Student: What is the target, and what kind of site does it offer?

Tutor: It is proteasome assembly chaperone 3 from the sea anemone Nematostella vectensis, possibly just one domain. The site combines a helical surface with a neighbouring strand and loops.

Student: The target sequence is: MAAAIDGSLPVCRQSAALIDGVHTDFLASWYSDRILVLVTQFQKFGTLVSVTRDQPVARPDQAQGGTDSHTFTTKVLMGDDLPIWHVYGQQIFKAINGEDGCKPVLVAIALQNHSPEILKCILGQLESIRQVQTP

The starting binder, a 79-residue minibinder, is: RRVEAFKWKGNELFLYDDGTLIVRDPDGNTVEMIYDEERDLLVLRSASRGARRLRRWVRRHYRTLRRLAKFQRDFYRSQ

This is the structural model for those sequences.
């Protein structure tokens, strides 16, 4: 992996963890126009998903004048368009962007299994990667 | 209560941390359901007057909507 030459080049961070006993690789790379996220087992790319945050919409259970709910648009660019990718995409978007960020996210997900517990582990790793300070 | 919102197959889905799922169509009609863990079913709570087409859409995608509501509830329950 090429080292950054100056502060305007993409930041790339990597980690690895056991998720449900399976070696899982994590990569996040921040570009000017998007964030690339890889969450892969067995060195596969699996499903490629593009996630963007939409404009705010009123929640259906709010009184008149309610705000602050964003919908997310998730497009499966490669792989089957399964509804679970919308949940994964939205949660990954939030974890890697934090409260203040809204960069579009391109995520490759290659996992042996899917569960709420596995997703929580993934999000924890991505939040840790986001929070690493680079002097 | 926490909510996750996204668009799927032309409608907006609002997934709540208590297993509530609200679907809203482009016309503003809504169908509200809740995941009943004991019966492993997504149960209708209410629907807008005139939501006949949306209710049909919900029945057509029932298995998917049930999985989503269950997943969301379990996600928040597992911490």
């Amino acid at each position: 992996m090429a080292a950054a030459i100056d502060g305007s080049l993409p930041v790339c961070r990597q980690s690895a963890a056991l998720i449900d006993g399976v070696h899982t690789d994590f990569l996040a790379s921040w570009y000017s126009d998007r964030i690339l996220v890889l969450v892969t087992q067995f060195q596969k790319f699996g499903t490629l998903v593009s996630v963007t945050r939409d404009q705010p919409v009123a929640r259906p259970d709010q009184a008149q004048g309610g705000t602050d709910s964003h919908t997310f648009t998730t497009k499966v660019l490669m792989g089957d368009d399964l509804p679970i990718w919308h949940v994964y995409g939205q949660q990954i978007f939030k974890a890697i962007n934090g409260e203040d960020g809204c960069k579009p996210v391109l995520v490759a997900i290659a996992l042996q299994n899917h569960s709420p517990e596995i997703l929580k582990c993934i999000l924890g790793q991505l939040e840790s990667i986001r929070q690493v300070q680079t002097p | 209560r926490r909510v996750e919102a996204f668009k799927w197959k032309g409608n907006e889905l609002f997934l709540y941390d208590d297993g509530t799922l609200i679907v809203r169509d482009p016309d503003g009609n809504t169908v509200e359901m809740i995941y009943d863990e004991e019966r492993d079913l997504l149960v209708l709570r209410s629907a807008s007057r005139g939501a006949r087409r949306l209710r049909r859409w919900v029945r057509r995608h029932y298995r998917t909507l049930r999985r989503l509501a269950k997943f969301q509830r379990d996600f928040y329950r597992s911490q």

How do they meet?

Tutor: The binder's helix lays L68, F71 and F75 over a largely nonpolar target surface that includes P83, I84, V87, P116 and L119. Its first strand brings F6 and W8 to target H86 and puts E4 by target Q90, Q91 and K94. Other strands meet the target loop from V57 to D61. All structures and outcomes here come from prediction, and none has been confirmed by experiment. Each variant is compared with its parent, the best design up to that point.

Student: What does Q79→Y do at the binder's C-terminus?

Tutor: Computed binding stays about the same. Q79 only grazes target K120, and the tyrosine finds no lasting partner. Binder R77 gains a backbone hydrogen bond with K120, without a clear benefit. The parent stays.

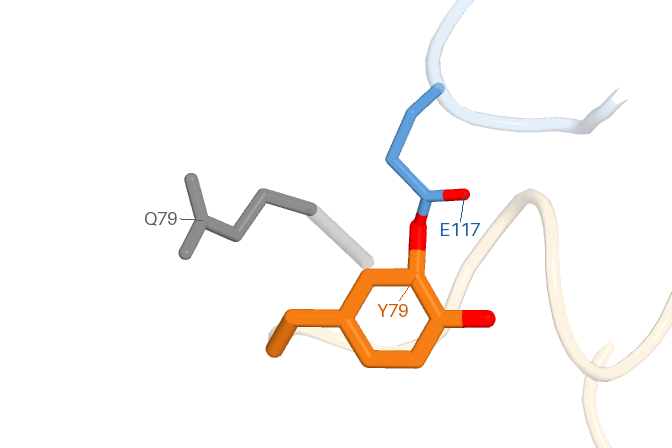
Q79→Y near target E117, with the old binder laid onto the new pose, the old side chain gray, the new one orange and the target blue. Throughout, dashed lines are the polar contacts of just the one model drawn; only those that persist from model to model count as bonds in the text.

Student: And F71→M, in the binder's helix?

Tutor: The variant is inferior by the score. F71 lies against target I84, V87, Y88, S115, P116 and L119, whereas with methionine the binder cannot be placed reliably. Methionine is nonpolar too, but a flexible chain probably replaces a broad, rigid ring poorly.

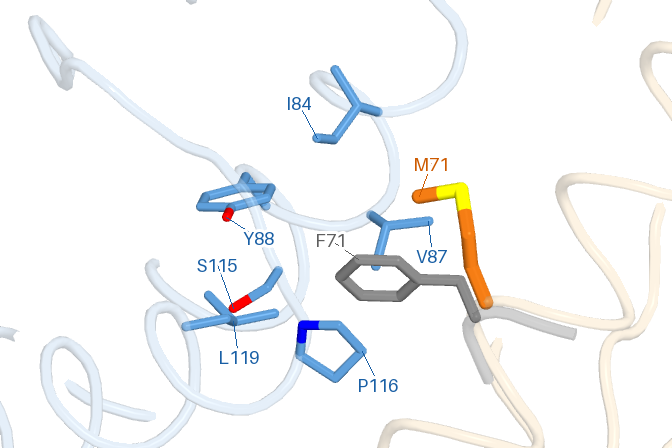
F71→M with target I84, V87, Y88, S115, P116 and L119.

Student: What about K7→R, on the first strand?

Tutor: The modelled interaction is essentially unchanged. Both side chains are positive and form a salt bridge with target D54. R7 adds a backbone hydrogen bond to target F72, but the variant has no real advantage and is not kept.

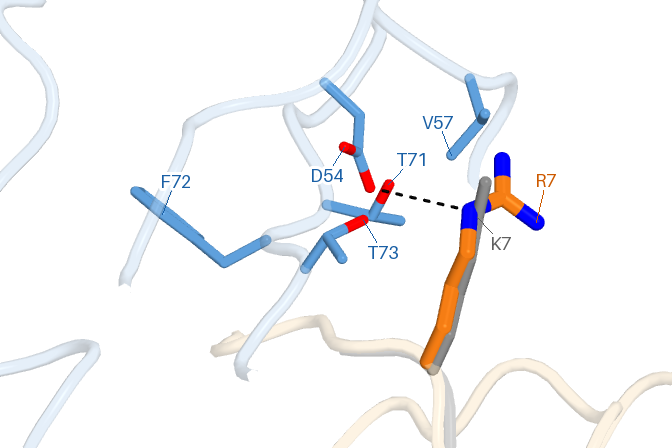
K7→R with target D54, V57, T71, F72 and T73.

Student: How does W57→F fare, in the binder's helix?

Tutor: Computed binding goes up, and this variant becomes the parent. Neither ring has a steady contact with the target. Elsewhere, binder F6 now reaches target P83, L68 reaches I84, and S78 makes a backbone hydrogen bond with K120. The smaller ring may let the binder settle differently, though that is only an inference.

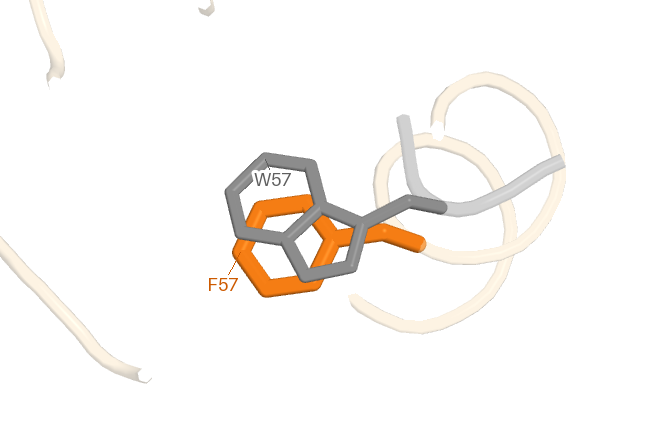
W57→F, with no target residue close enough to draw.

Student: Now take Q72→K, in the same helix.

Tutor: The modelled interface deteriorates. Binder Q72 brushes target V87, and the lysine brushes Q91 instead. Such faint contacts do not explain the decline. The mutation is dropped.

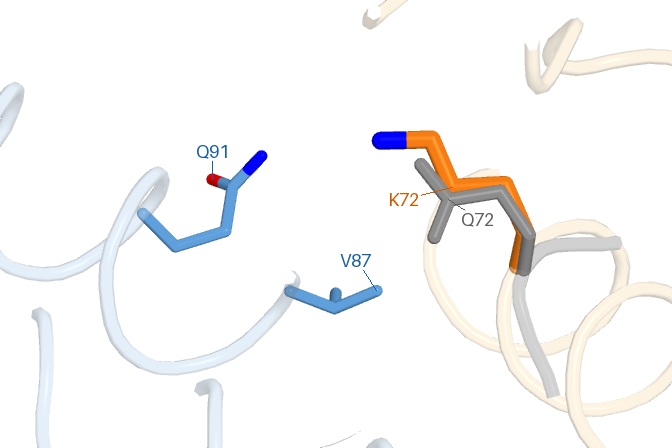
Q72→K with target V87 and Q91.

Student: What happens with L15→Y, on the second strand?

Tutor: The modelled interaction gets weaker. L15 hardly reaches target V87, while tyrosine rests on it and hydrogen bonds to target Q90. Binder Q72 also closes in on V87. However, binder A5 loses its backbone bond to target F72, L68 leaves I84, and Q79 leaves K120. The larger side chain may gain its contacts by disturbing the wider fit.

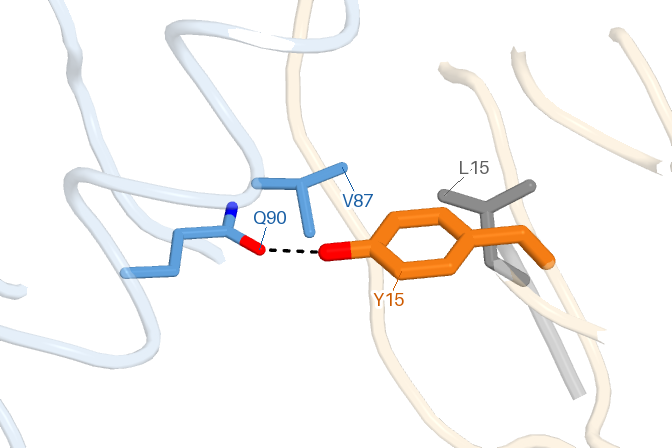
L15→Y with target V87 and Q90.

Student: And A47→E, on the fifth strand?

Tutor: This one is superior by the score, so the parent now carries A47→E/W57→F. Neither alanine nor glutamate holds a contact with the target, and the backbone bond between binder A5 and target F72 disappears. The contacts leave the gain unexplained.

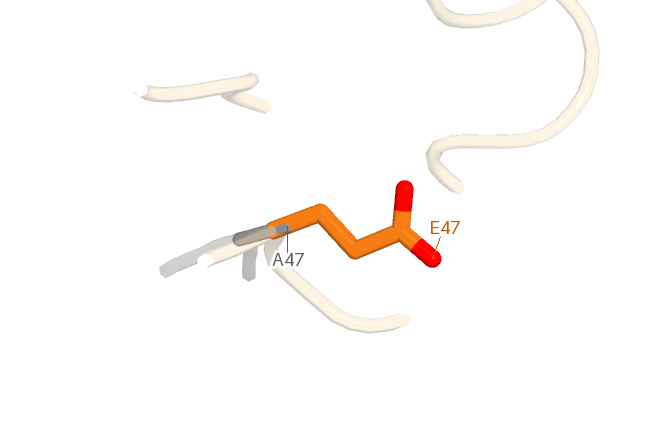
A47→E, with no target residue near enough to show.

Student: Back in the helix, what does F75→L do?

Tutor: Computed binding goes down. F75 lies against target Q91, P116, L119, K120 and L123, and makes a backbone hydrogen bond with K120. Leucine keeps Q91, P116 and L119 but loses the rest. Binder E4 and A5 gain contacts, while F6, W8 and L68 each give some up. Leucine seems too small to span this patch, so F75 stays.

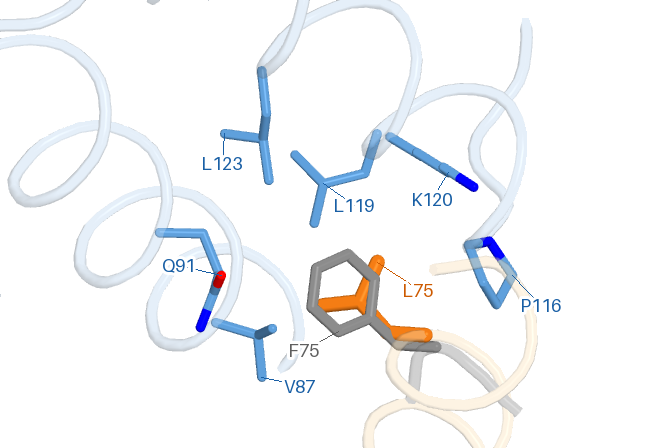
F75→L with target V87, Q91, P116, L119, K120 and L123.

Student: How about W8→M, on the first strand?

Tutor: The modelled interface deteriorates sharply. W8 rests on target P83 and H86 and hydrogen bonds to the backbone of D81, but methionine holds none of these. Binder F6 and L68 also come away from target P83 and I84, despite gains at E4 and A5. Tryptophan offers both a flat face and a ring NH donor, and methionine's lack of these probably accounts for the loss.

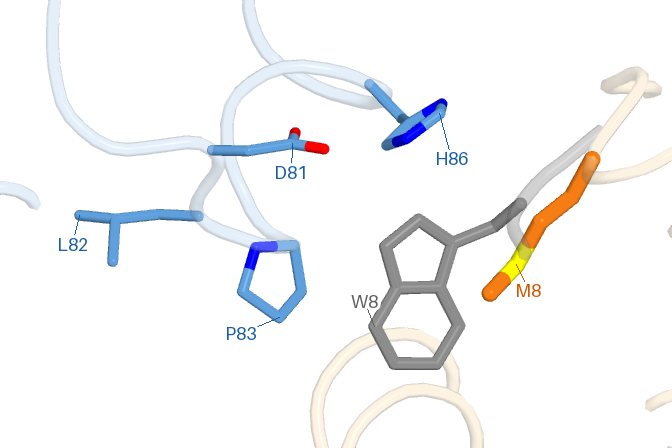
W8→M with target D81, L82, P83 and H86.

Student: What comes of E4→K, on that same strand?

Tutor: The modelled interaction gets much weaker. E4 hydrogen bonds to target Q91 and forms a salt bridge with K94. The lysine lies along target V87, Q90 and Q91 with neither bond. Binder A5 regains target F72, but F6 loses P83 and V87, and W8 loses its bond to D81. A positive charge near K94 plausibly repels and shifts the strand.

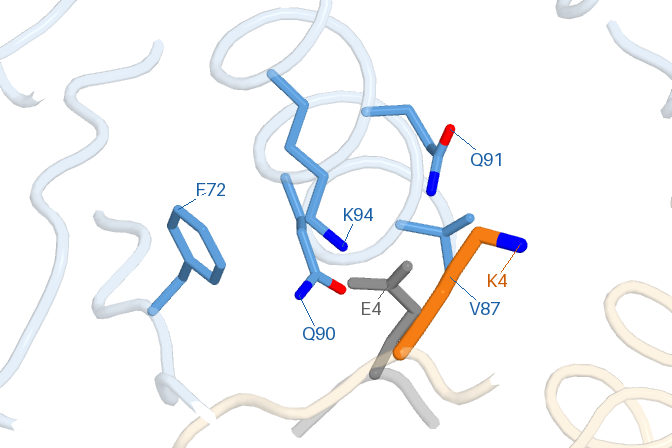
E4→K with target F72, V87, Q90, Q91 and K94.

Student: And next door, A5→K?

Tutor: Computed binding holds about level. Both residues make a backbone hydrogen bond with target Q90, which needs no particular side chain. Binder F14 loses target V57 and R24 loses its bond to A58, at little apparent cost. The parent is retained.

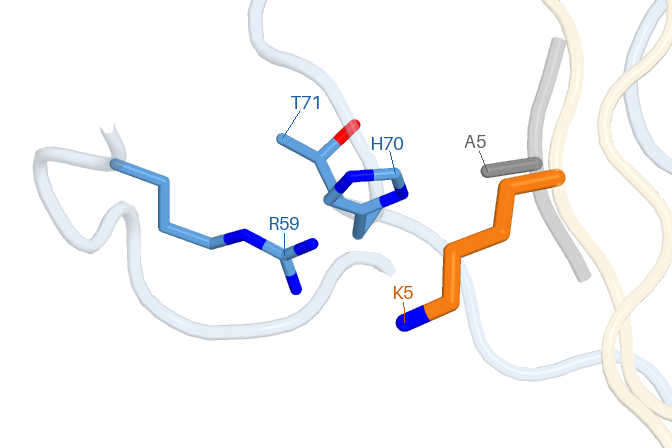
A5→K with target R59, H70 and T71.

Student: What does F75→E give, in the helix?

Tutor: It is far inferior by the score. The ring's spread across target Q91, P116, L119, K120 and L123 gives way to a complex with no dependable arrangement. Although K120 is positive, much of this patch is nonpolar, and burying a carboxylate there is likely costly. Together with leucine, this points to a need for both size and nonpolar character.

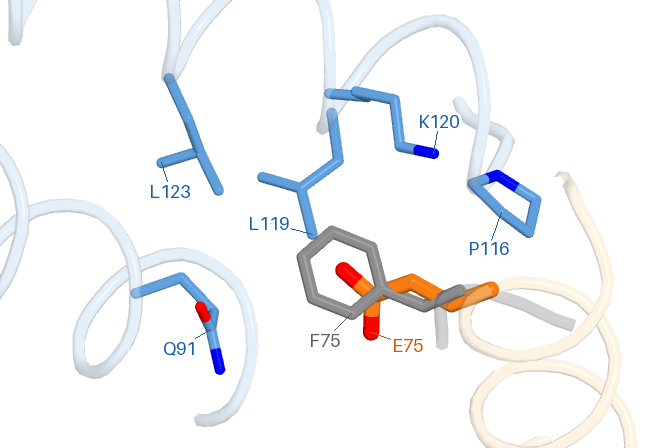
F75→E with target Q91, P116, L119, K120 and L123.

Student: What about F6→H, on the first strand?

Tutor: Computed binding falls steeply. F6 nestles against target P83, H86, V87 and Q90, and with histidine the binder's position becomes uncertain. Histidine is aromatic but smaller and more polar, so it probably suits the proline and valine poorly.

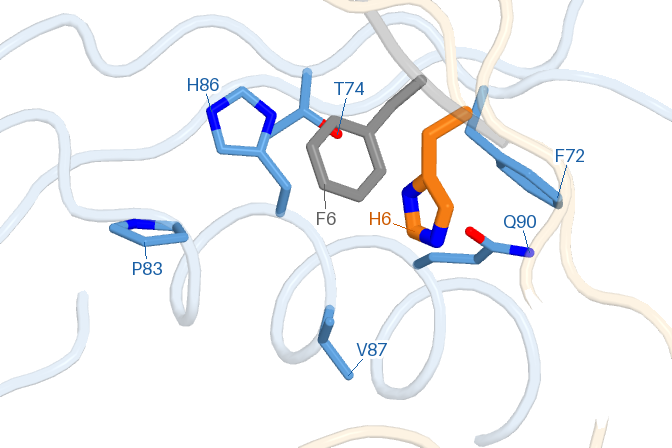
F6→H with target F72, T74, P83, H86, V87 and Q90.

Student: And W8→K, further along that strand?

Tutor: The modelled interaction weakens greatly. W8 has its bond to the target D81 backbone and its contact with P83 and H86, while the lysine variant yields no trustworthy placement. Lysine can donate hydrogen bonds, but like methionine it has no ring, which suggests that the flat surface matters.

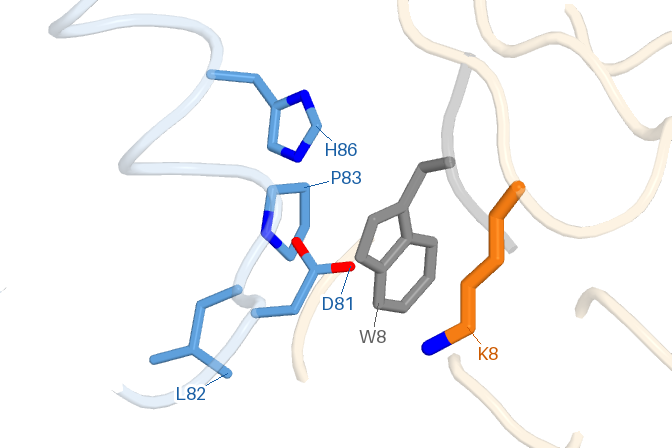
W8→K with target D81, L82, P83 and H86, the variant laid onto the earlier design's pose.

Student: How does F71→A turn out, in the helix?

Tutor: The modelled interface deteriorates severely. In this parent F71 covers target I84, Y88, S115, P116 and L119, and with alanine no convincing complex emerges. A methyl group would leave most of that space empty, which fits a larger drop than methionine causes.

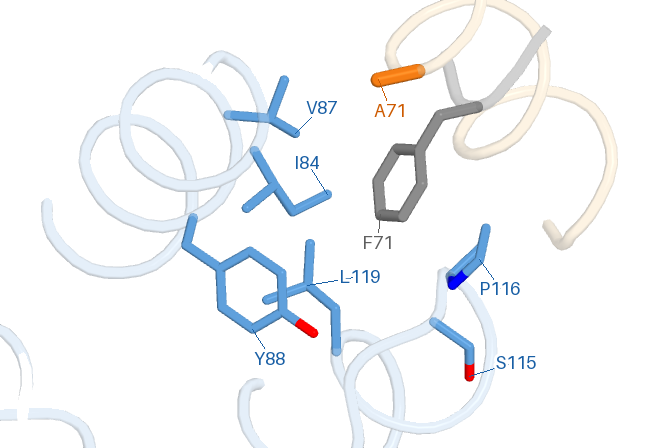
F71→A with target I84, V87, Y88, S115, P116 and L119.

Student: What does F14→L do, on the second strand?

Tutor: By the score, the two are about even. F14 touches target V57 and P60, and leucine has no steady partner. Binder R1 and V3 also lose their contacts with the target loop, including R1's salt bridge to D61 and its unfavorable closeness to R59, while E4 gains contact with Q90. These loop contacts appear to contribute little overall. The parent remains.

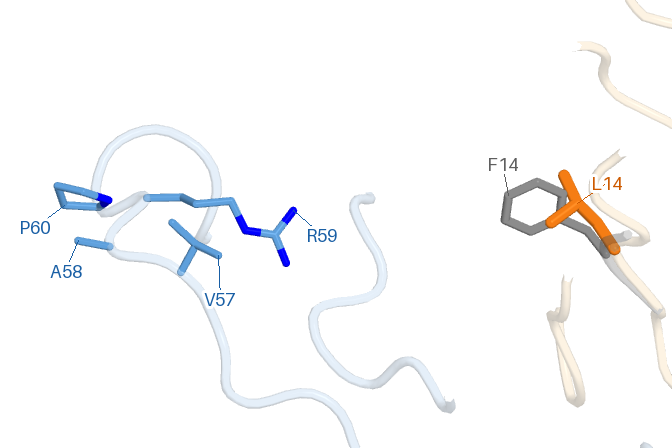
F14→L with target V57, A58, R59 and P60.

Student: And Y76→I, near the end of the helix?

Tutor: Computed binding goes down a long way. Y76 only skims target Q91, and isoleucine makes no lasting contact. Binder E4 and K7 gain hydrogen bonds, but F6 loses target P83, W8 loses D81, and L68 loses I84. The tyrosine's own contact is too faint to explain this, so it may help hold the binder's helix and strands in position.

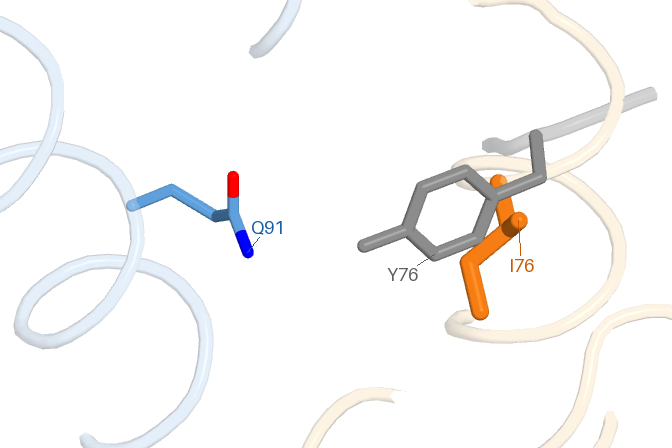
Y76→I with target Q91.

Student: What happens with E4→Q, on the first strand?

Tutor: The modelled interface improves, making this the new parent. Glutamine gives up the salt bridge to target K94, keeps a hydrogen bond to Q91, adds one to Q90, and lies against V87 and Q91. Its neutral amide can both donate and accept, which likely suits the target's glutamines. The salt bridge is therefore dispensable in the model, and lysine's problem is more likely its own charge or shape.

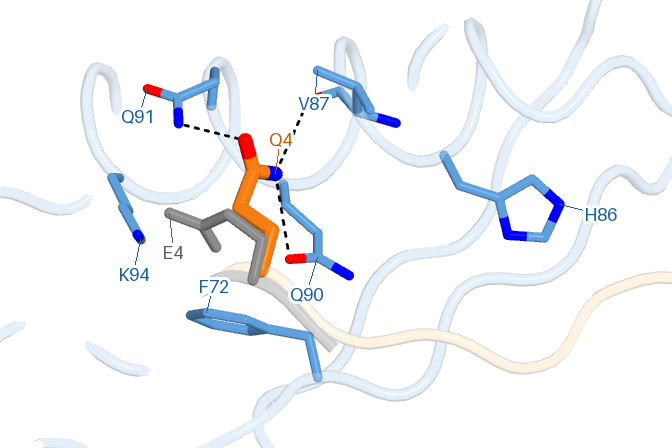
E4→Q with target F72, H86, V87, Q90, Q91 and K94.

Student: How about A5→P, beside it?

Tutor: The modelled interaction gets far weaker. A5 has just its backbone bond with target Q90. Proline keeps that, adds one with target T71 and touches target V57, H70 and T71, yet binder F6 loses V87. Since lysine is tolerated here, the likely cause is proline's constrained backbone and missing NH, both awkward in a strand.

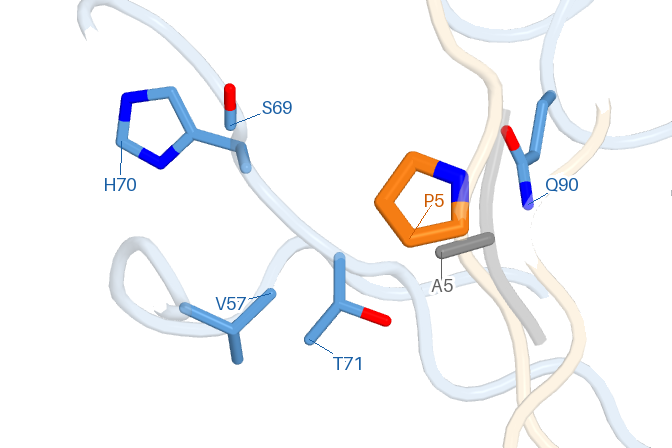
A5→P with target V57, S69, H70, T71 and Q90.

Student: Which design comes out best overall?

Tutor: It is E4→Q/A47→E/W57→F, which is far superior to the start by the score and has a confidently predicted interface. Its sequence is: RRVQAFKWKGNELFLYDDGTLIVRDPDGNTVEMIYDEERDLLVLRSESRGARRLRRFVRRHYRTLRRLAKFQRDFYRSQ

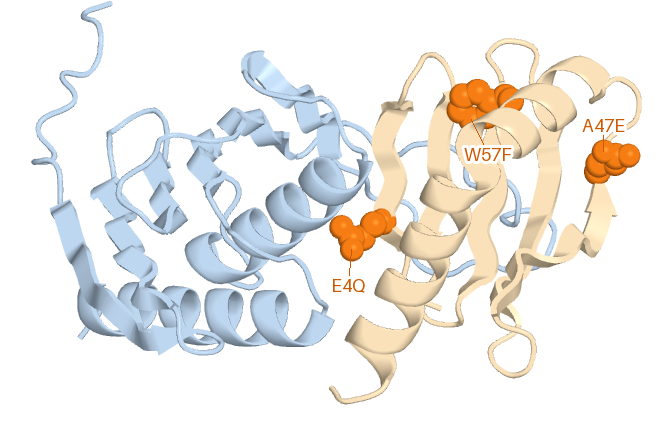
The final complex, with the target pale blue, the binder pale orange and the side chains that differ from the start as orange spheres.

Student: So what does this target want from a binder?

Tutor: The predictions favor large aromatic side chains on its helical surface. Binder F71 covers target I84, V87, Y88, P116 and L119, and F75 extends the cover to K120 and L123. F6 sits on target P83, H86 and V87, while W8 meets P83 and bonds to the D81 backbone. Beside target Q90 and Q91, they favor a neutral amide at binder position 4 and tyrosine at 76, which hydrogen bonds to Q91 in the final model.

They also favor E47 and F57 away from the interface, for reasons that remain uncertain, and they tolerate the changes tried at binder positions 7, 14 and 79. They argue against smaller, more flexible or more polar replacements for F6, W8, F71 and F75, and against lysine at 4 or 72, proline at 5, tyrosine at 15 and isoleucine at 76. Extra contacts alone do not ensure stronger predicted binding, especially when the aromatic residues lose some of theirs.